User: How can a nanobody grip a surface that mixes acidic, basic and greasy side chains? The target is a DUF2283 domain-containing protein from a Candidatus Bathyarchaeota archaeon.

Target: MSNLLYIDLGDLLTRIEERYGLPLPRRIVTAKYDKYTGYLIIKFRRRKPMYEDTTWDGLVTIYYGEGGRVVALEVLDISML

Starting nanobody: EVQLVESGGGLVQTGDSLRLSCAASGSTFNIYAWAWFRQAPGKQRELVARVSDSGIIAYADFAKVRFTISRDTAKQTVYLQMSSLRPEDTAVYYCAVIREEKMYWGQGTQVTVSS

Predicted starting complex, target first:
Amino acid sequence: MSNLLYIDLGDLLTRIEERYGLPLPRRIVTAKYDKYTGYLIIKFRRRKPMYEDTTWDGLVTIYYGEGGRVVALEVLDISML
Amino acid sequence: EVQLVESGGGLVQTGDSLRLSCAASGSTFNIYAWAWFRQAPGKQRELVARVSDSGIIAYADFAKVRFTISRDTAKQTVYLQMSSLRPEDTAVYYCAVIREEKMYWGQGTQVTVSS
């Protein structure tokens, strides 16, 4: 079975902000999506993360760099959002 | 590539405890997180628990009180300790790891809780 899947990253970021109350950047450096697992990682900056925080349901992890700036976003399965 | 083997499932009675194990082999360098998911017949797969390499743990609401995720980093193994099991916990339990921006899944282990 062919699986035609697209991701509107802007819409996804908005839904995550609303669900978890977290402001997210919109300028994306890279994004990698695995359509078979629903796994998505988005990098907003090329800086190394200094710490991370995971949402209350465990589905989303936010990576922070210097000054508390968001550097990456990790979603275990976007279909669960 | 990472291979995951779950074990510890089986048939138990309501109120019993059970510990699931998941051993990772192959290219286990740079595993960033471990997770347990479950899927009951006719239901969507759902997250049970997650633990990151830095030690951050998150649980689904149904698991917060009765289930504990833990790791043995020397063995590259993650555990799910389940206590006070109920029939609604009946499901196939899947281990997953996140390594180098990719998610890997085990084949699952059946847990059946009888009344």
């Amino acid at each position: 079975m062919s699986n035609l899947l697209y991701i509107d990253l802007g819409d996804l970021l908005t839904r995550i902000e609303e669900r978890y109350g977290l402001p997210l950047p919109r300028r994306i450096v890279t994004a990698k999506y695995d359509k078979y697992t629903g796994y998505l990682i988005i990098k907003f900056r090329r800086r190394k993360p200094m710490y991370e925080d995971t949402t209350w349901d465990g589905l989303v992890t936010i990576y922070y760099g210097e000054g508390g700036r968001v550097v990456a976003l990790e979603v275990l399965d976007i279909s669960m959002l | 590539e990472v291979q995951l083997v779950e074990s510890g499932g089986g048939l138990v009675q309501t109120g019993d405890s059970l510990r699931l194990s998941c051993a990772a082999s192959g290219s286990t360098f740079n595993i960033y997180a471990w997770a347990w998911f479950r899927q009951a017949p006719g239901k969507q797969r759902e997250l049970v628990a997650r633990v990151s390499d830095s030690g951050i743990i998150a649980y689904a609401d149904f698991a917060k009180v009765r289930f504990t995720i833990s790791r043995d980093t020397a063995k590259q193994t993650v555990y799910l300790q389940m206590s006070s099991l109920r029939p609604e916990d009946t499901a196939v339990y899947y281990c997953a790891v996140i390594r180098e921006e990719k998610m890997y899944w085990g084949q699952g282990t059946q847990v059946t809780v009888s009344s």

Model: It has to cover the nonpolar patches while giving buried polar groups a partner. Every structure and binding effect here is computed, not measured. Numbering is sequential along each chain, and all mutations are in the nanobody.

User: The first trial pairs Arg50→Lys with Tyr59→Val. In CDR2, Arg50 hydrogen-bonds to target Thr54 and Thr61, salt-bridges Glu74 and lies against Leu76, while Tyr59 grazes target Trp56. What happens to predicted affinity?

Model: It falls sharply, and no reliable pose emerges. Lysine keeps the charge but probably cannot bridge as many partners as arginine.

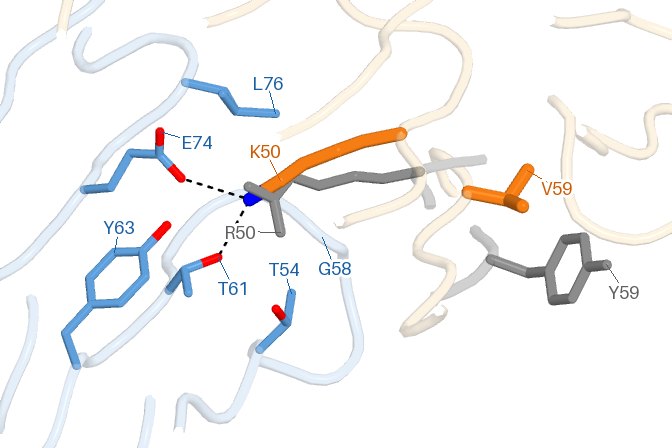
Arg50→Lys and Tyr59→Val near target Thr54, Thr61 and Glu74, with old side chains gray, new ones orange and target residues blue. The close-ups each come from a single predicted structure, whose polar contacts are dashed; only those that persist from model to model count as bonds in the text.

User: Ser54 hydrogen-bonds to target Glu52, and Ile98 in CDR3 rests on target Tyr39, Glu74 and Leu76. How do Ser54→Thr and Ile98→Leu change affinity?

Model: They probably lower it greatly, leaving no dependable pose. Both alter branching, so shape may matter here.

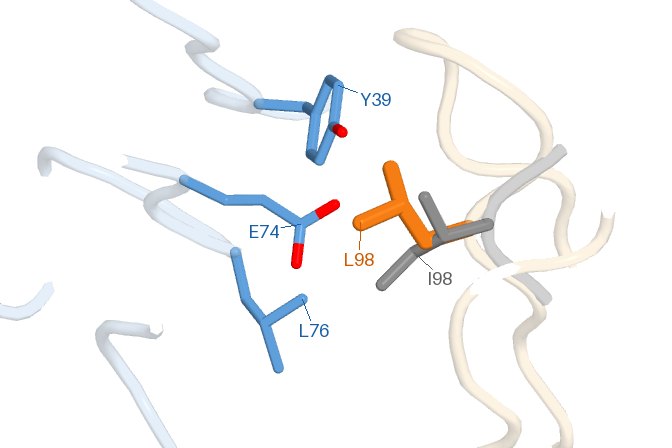
Ile98→Leu overlaid on the earlier pose, near target Tyr39, Glu74 and Leu76.

User: Do Arg50→Leu and Ser52→Gly help or hurt? Arg50 holds its polar network, and Ser52 hydrogen-bonds to target Glu52.

Model: They hurt badly in the prediction, with no settled pose. Neither new side chain can hydrogen-bond, likely leaving the target's glutamates short of partners.

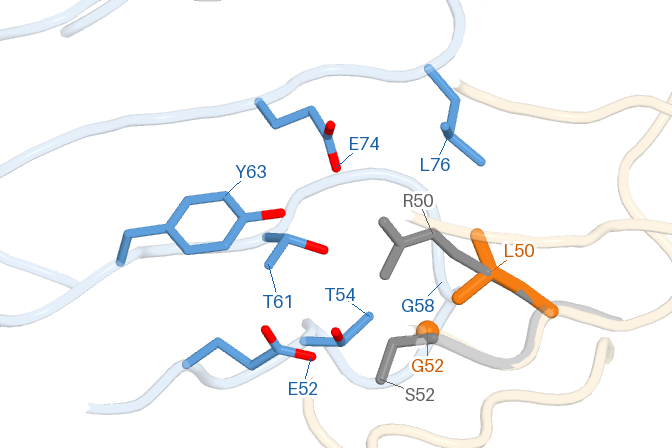
Arg50→Leu and Ser52→Gly overlaid on the earlier pose, near target Glu52 and Glu74.

User: Ala58 brushes target Thr54, Thr55 and Gly58, and Ile98 touches target Tyr39, Glu74 and Leu76. How would you classify Ala58→Gly with Ile98→Val?

Model: Predicted affinity-enhancing, and both carry forward. Val98 keeps only target Tyr39, nanobody Gly58 skims the target's 55–58 loop, and Arg50 gains packing on target Thr54 and Gly58. Smaller residues may allow closer seating.

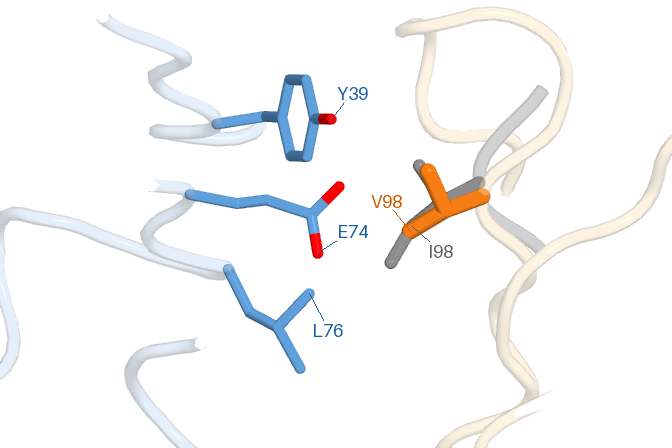
Ile98→Val near target Tyr39, Glu74 and Leu76.

User: Can I order Ile57→Gln with Tyr59→Val without losing binding? Ile57 has no lasting contact, and Tyr59 makes a backbone hydrogen bond with target Trp56.

Model: Yes, predicted binding improves, making this the best design so far. Gln57 makes no steady contact, Val59 keeps the backbone bond, and framework Lys64 now reaches the backbone of target Trp56, perhaps securing that loop.

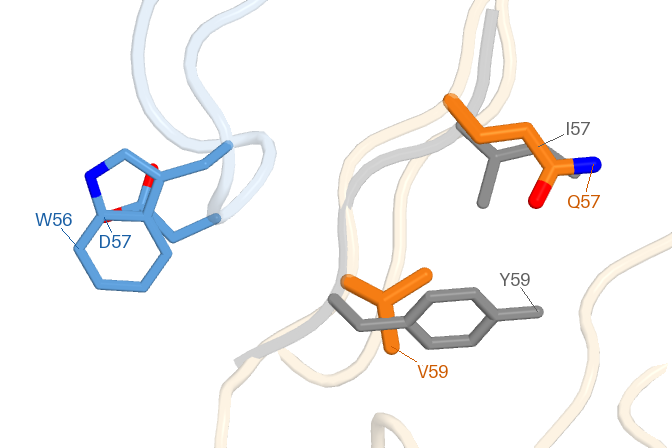
Tyr59→Val and Ile57→Gln near target Trp56 and Asp57.

User: Nanobody Ser52 bonds to target Glu52, and nanobody Gly58 skims target residues 54–58. What do Ser52→Asn and Gly58→Arg do to predicted affinity?

Model: It drops steeply, without a credible pose. Arginine may crowd the loop, though asparagine could contribute.

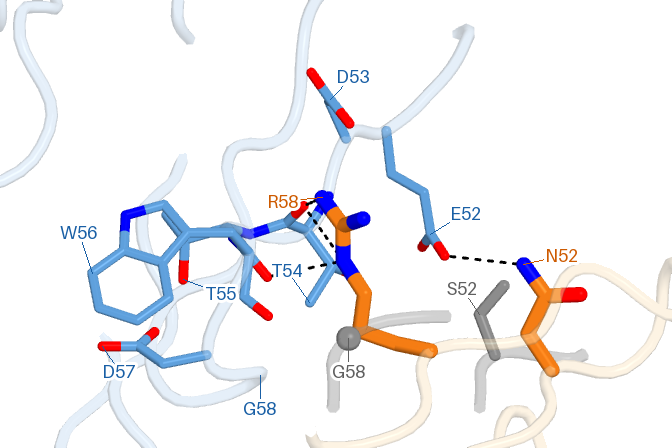
Gly58→Arg and Ser52→Asn near target Glu52 and residues 53–58.

User: How does Ser54→Glu alone, replacing a hydrogen bond donor to target Glu52, change affinity?

Model: It probably lowers it severely, and the pose becomes uncertain. A larger, negative side chain beside that glutamate plausibly repels it.

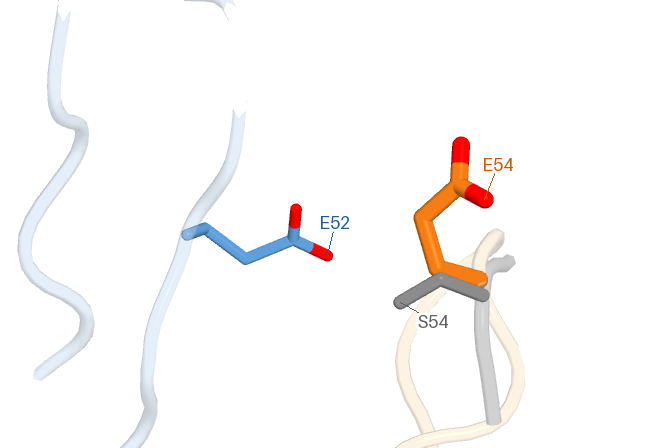
Ser54→Glu overlaid on the earlier pose, beside target Glu52.

User: Tyr32 in CDR1 grazes target Tyr63, and Ser54 bonds to target Glu52. Do Tyr32→Phe and Ser54→Asp help or hurt?

Model: They are predicted to hurt greatly, with no trustworthy pose. Charge repulsion is again plausible, but the lost tyrosine hydroxyl may also matter.

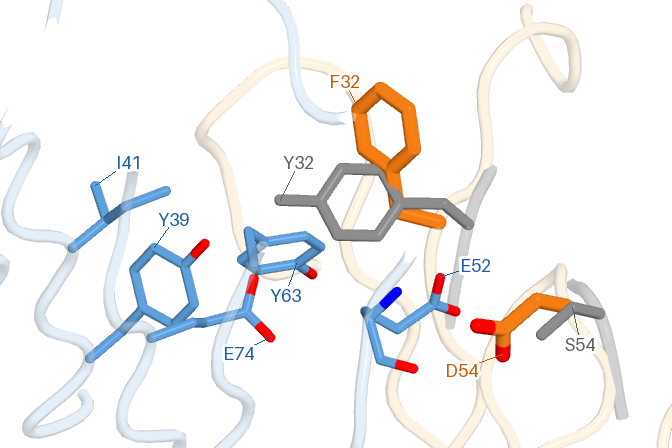
Tyr32→Phe and Ser54→Asp overlaid on the earlier pose, near target Tyr63 and Glu52.

User: How would you classify Ser54→Arg with Val59→Asn? The old residues bond to target Glu52 and the target Trp56 backbone, respectively.

Model: Predicted affinity-reducing. Arg54 salt-bridges target Glu52 and Asn59 keeps the backbone bond, so the contacts do not explain the decline.

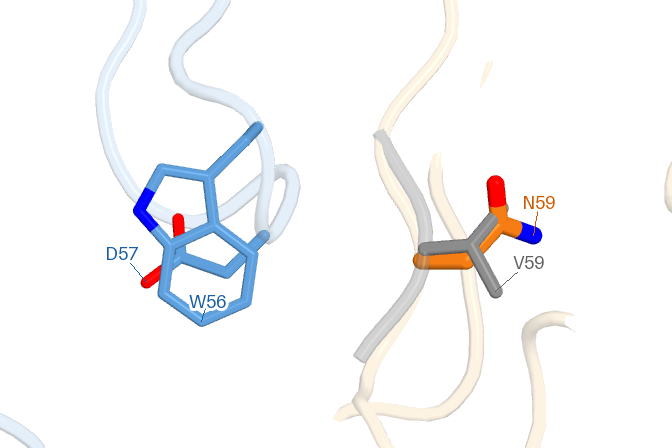
Val59→Asn near target Trp56 and Asp57.

User: Can I safely order Ser54→Asn with Gly58→Ala, changing the partner of target Glu52 and the glycine skimming the target loop?

Model: No, binding likely drops a long way, and no convincing pose remains. Both add bulk where space may be tight.

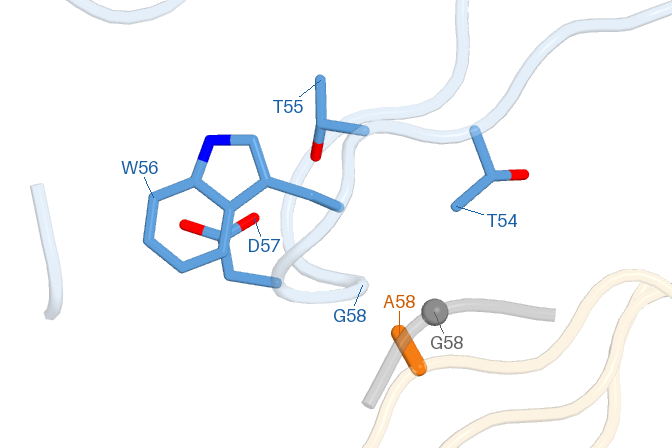
Gly58→Ala beside target residues 54–58.

User: Tyr32 grazes target Tyr63, and Met103 in CDR3 lies on target Tyr39 and Leu76. What do Tyr32→His and Met103→Ala do to predicted affinity?

Model: It falls sharply, and the pose shifts. His32 hydrogen-bonds to target Glu74, but Ala103 reaches only target Tyr39, and framework Leu47 leaves target Leu59 and Leu76. Lost nonpolar packing is the likely cost.

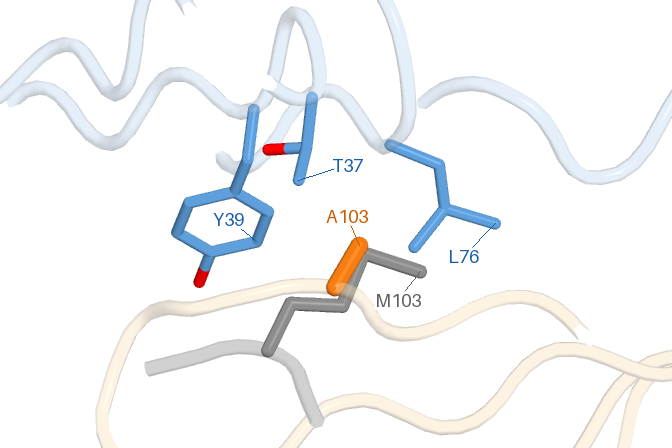
Met103→Ala near target Thr37, Tyr39 and Leu76.

User: How does Tyr32→His with Val59→Tyr change affinity? Tyr32 lightly touches target Tyr63, and Val59 bonds to the target Trp56 backbone.

Model: It probably stays about the same, and neither is kept. His32 hydrogen-bonds to target Tyr63 and Glu74, and Tyr59 retains the backbone bond, but Lys64 loses its own. Gains and losses may cancel.

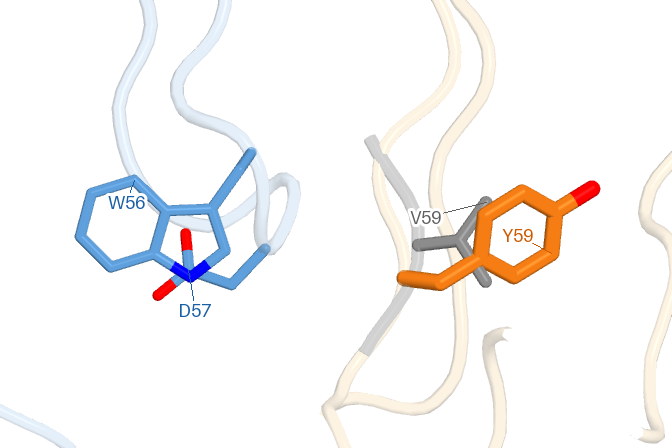
Val59→Tyr near target Trp56 and Asp57.

User: Do Tyr32→Arg and Gly58→Leu help or hurt? The old residues only brush target Tyr63 and the target loop, respectively.

Model: They hurt heavily in the prediction, giving no reliable pose. Leucine may crowd the loop, or arginine may fit poorly.

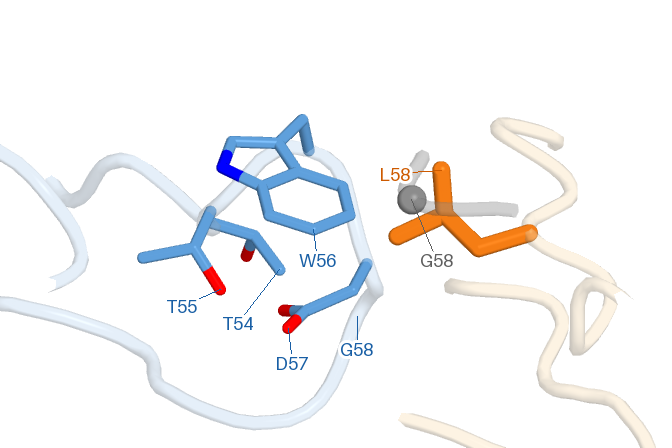
Gly58→Leu beside target residues 54–58.

User: How would you classify Val59→Tyr alone, at the backbone bond to target Trp56?

Model: Strongly affinity-reducing, as modelled. That bond survives, but Lys64 again loses its bond to target Trp56, perhaps hindered by the ring. This suggests His32 compensated in the earlier pairing.

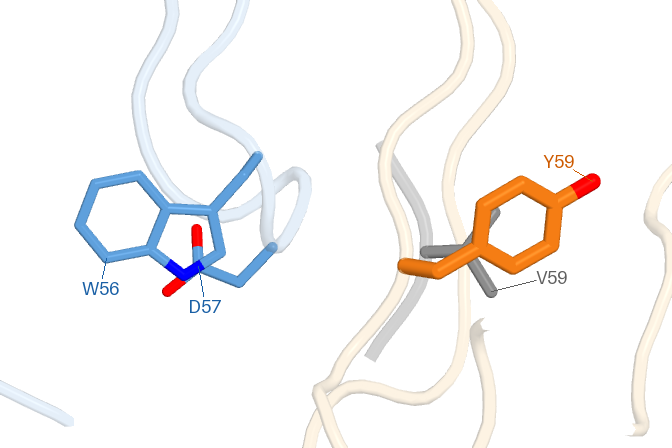
Val59→Tyr beside target Trp56 and Asp57.

User: Can I order Gly58→Ala with Val59→Leu without losing binding? The glycine skims the target loop, and the valine bonds to its backbone at Trp56.

Model: No, expected binding drops greatly, with no settled pose. Extra bulk may disturb the close approach of the backbones.

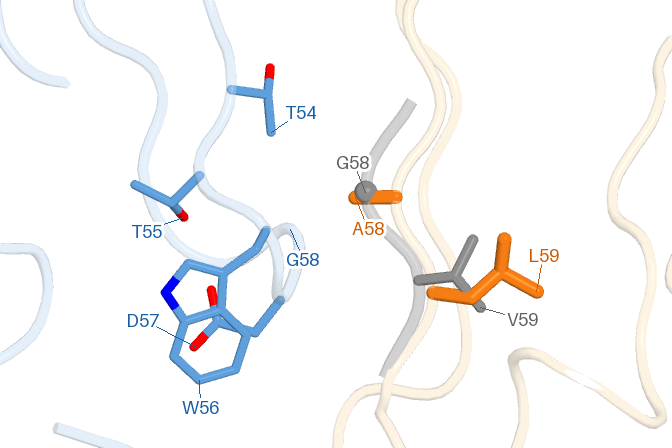
Gly58→Ala and Val59→Leu beside target residues 54–58.

User: Ile56 makes only glancing contact with target Glu52, Asp53 and Thr54. What does Ile56→Asn do to predicted affinity?

Model: It rises, giving the best design so far. Asn56 hydrogen-bonds to both the side chain and backbone of target Glu52, although framework Trp105 leaves target Thr37. An amide likely suits this acidic edge better than a hydrocarbon.

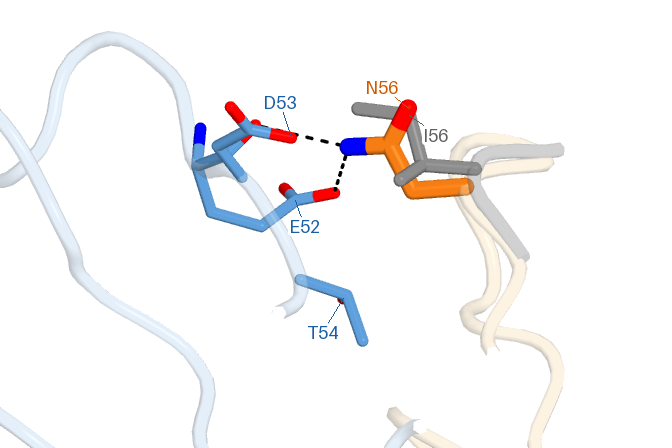
Ile56→Asn near target Glu52, Asp53 and Thr54.

User: How do Asn56→Ser and Val98→Arg change affinity? Asn56 holds target Glu52, and Val98 rests on target Tyr39.

Model: They probably lower it greatly, leaving no dependable pose. Serine may be too short, and arginine too large for valine's space.

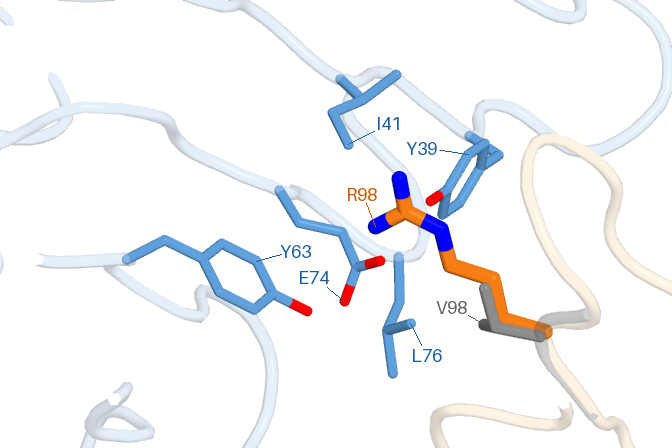
Val98→Arg overlaid on the earlier pose, near target Tyr39, Glu74 and Leu76.

User: Do Asn30→Gly and Tyr32→His help or hurt? Neither CDR1 residue now touches the target steadily.

Model: They are predicted to help, and both are kept. Gly30 makes no steady contact, while His32 hydrogen-bonds to target Tyr63 and Glu74. That may outweigh the bonds lost from Arg50 to target Thr54 and Ser52 to target Glu52, though Gly30 could contribute.

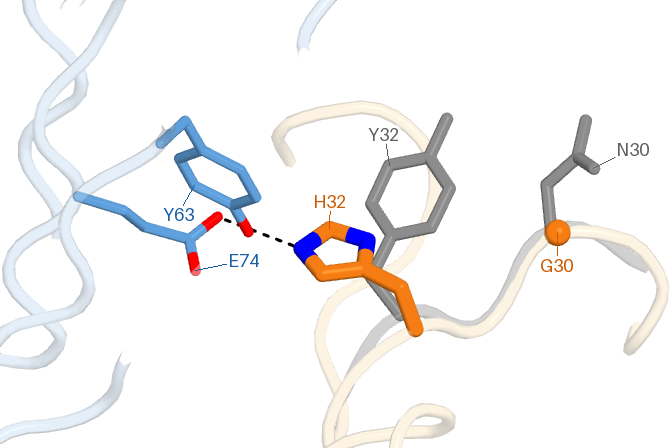
Tyr32→His and Asn30→Gly, with target Tyr63 and Glu74.

User: How would you classify Gly58→Tyr, where the glycine skims target residues 54–58?

Model: Predicted affinity-reducing. Tyr58 lies against target Trp56, Asp57 and Gly58, but Arg50 loses its salt bridge to target Glu74 and His32 its bond to target Tyr63. The ring seems to gain contact at the central network's expense.

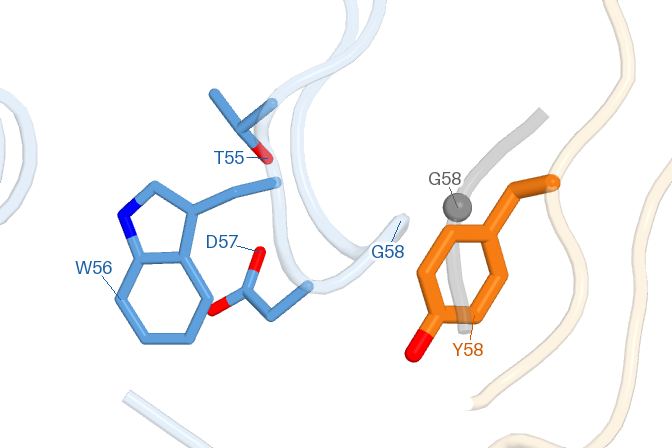
Gly58→Tyr beside target residues 55–58.

User: Which design is best overall?

Model: The one carrying Asn30→Gly, Tyr32→His, Ile56→Asn, Ile57→Gln, Ala58→Gly, Tyr59→Val and Ile98→Val. Its predicted binding is far better than the start's, with a confidently modelled interface.

Final nanobody: EVQLVESGGGLVQTGDSLRLSCAASGSTFGIHAWAWFRQAPGKQRELVARVSDSGNQGVADFAKVRFTISRDTAKQTVYLQMSSLRPEDTAVYYCAVVREEKMYWGQGTQVTVSS

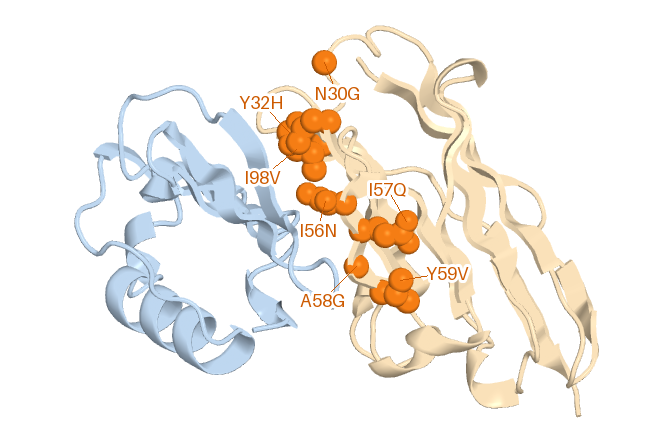
The final complex, with the target pale blue, the nanobody pale orange and changed side chains as orange spheres.

User: What does this target want from a binder?

Model: The predictions favor a polar network around target Glu74, with nanobody Arg50 also bonding to target Thr61 and His32 to target Tyr63. Target Glu52 suits compact, neutral donors, namely Ser54 and Asn56. Nanobody Gly58 and Val59 fit against the target loop, where Val59 and Lys64 bond to the Trp56 backbone.

Nonpolar Phe37, Leu47, Val98 and Met103 together cover target Tyr39, Leu59, Leu76 and Met80, while nanobody Arg45 and Glu101 pair with target Asp77 and Lys43.

The predictions disfavor acid at nanobody position 54 and aromatic bulk at 58 or 59. Replacing Arg50 or shortening Met103 also looks risky, though those appear only in paired mutations.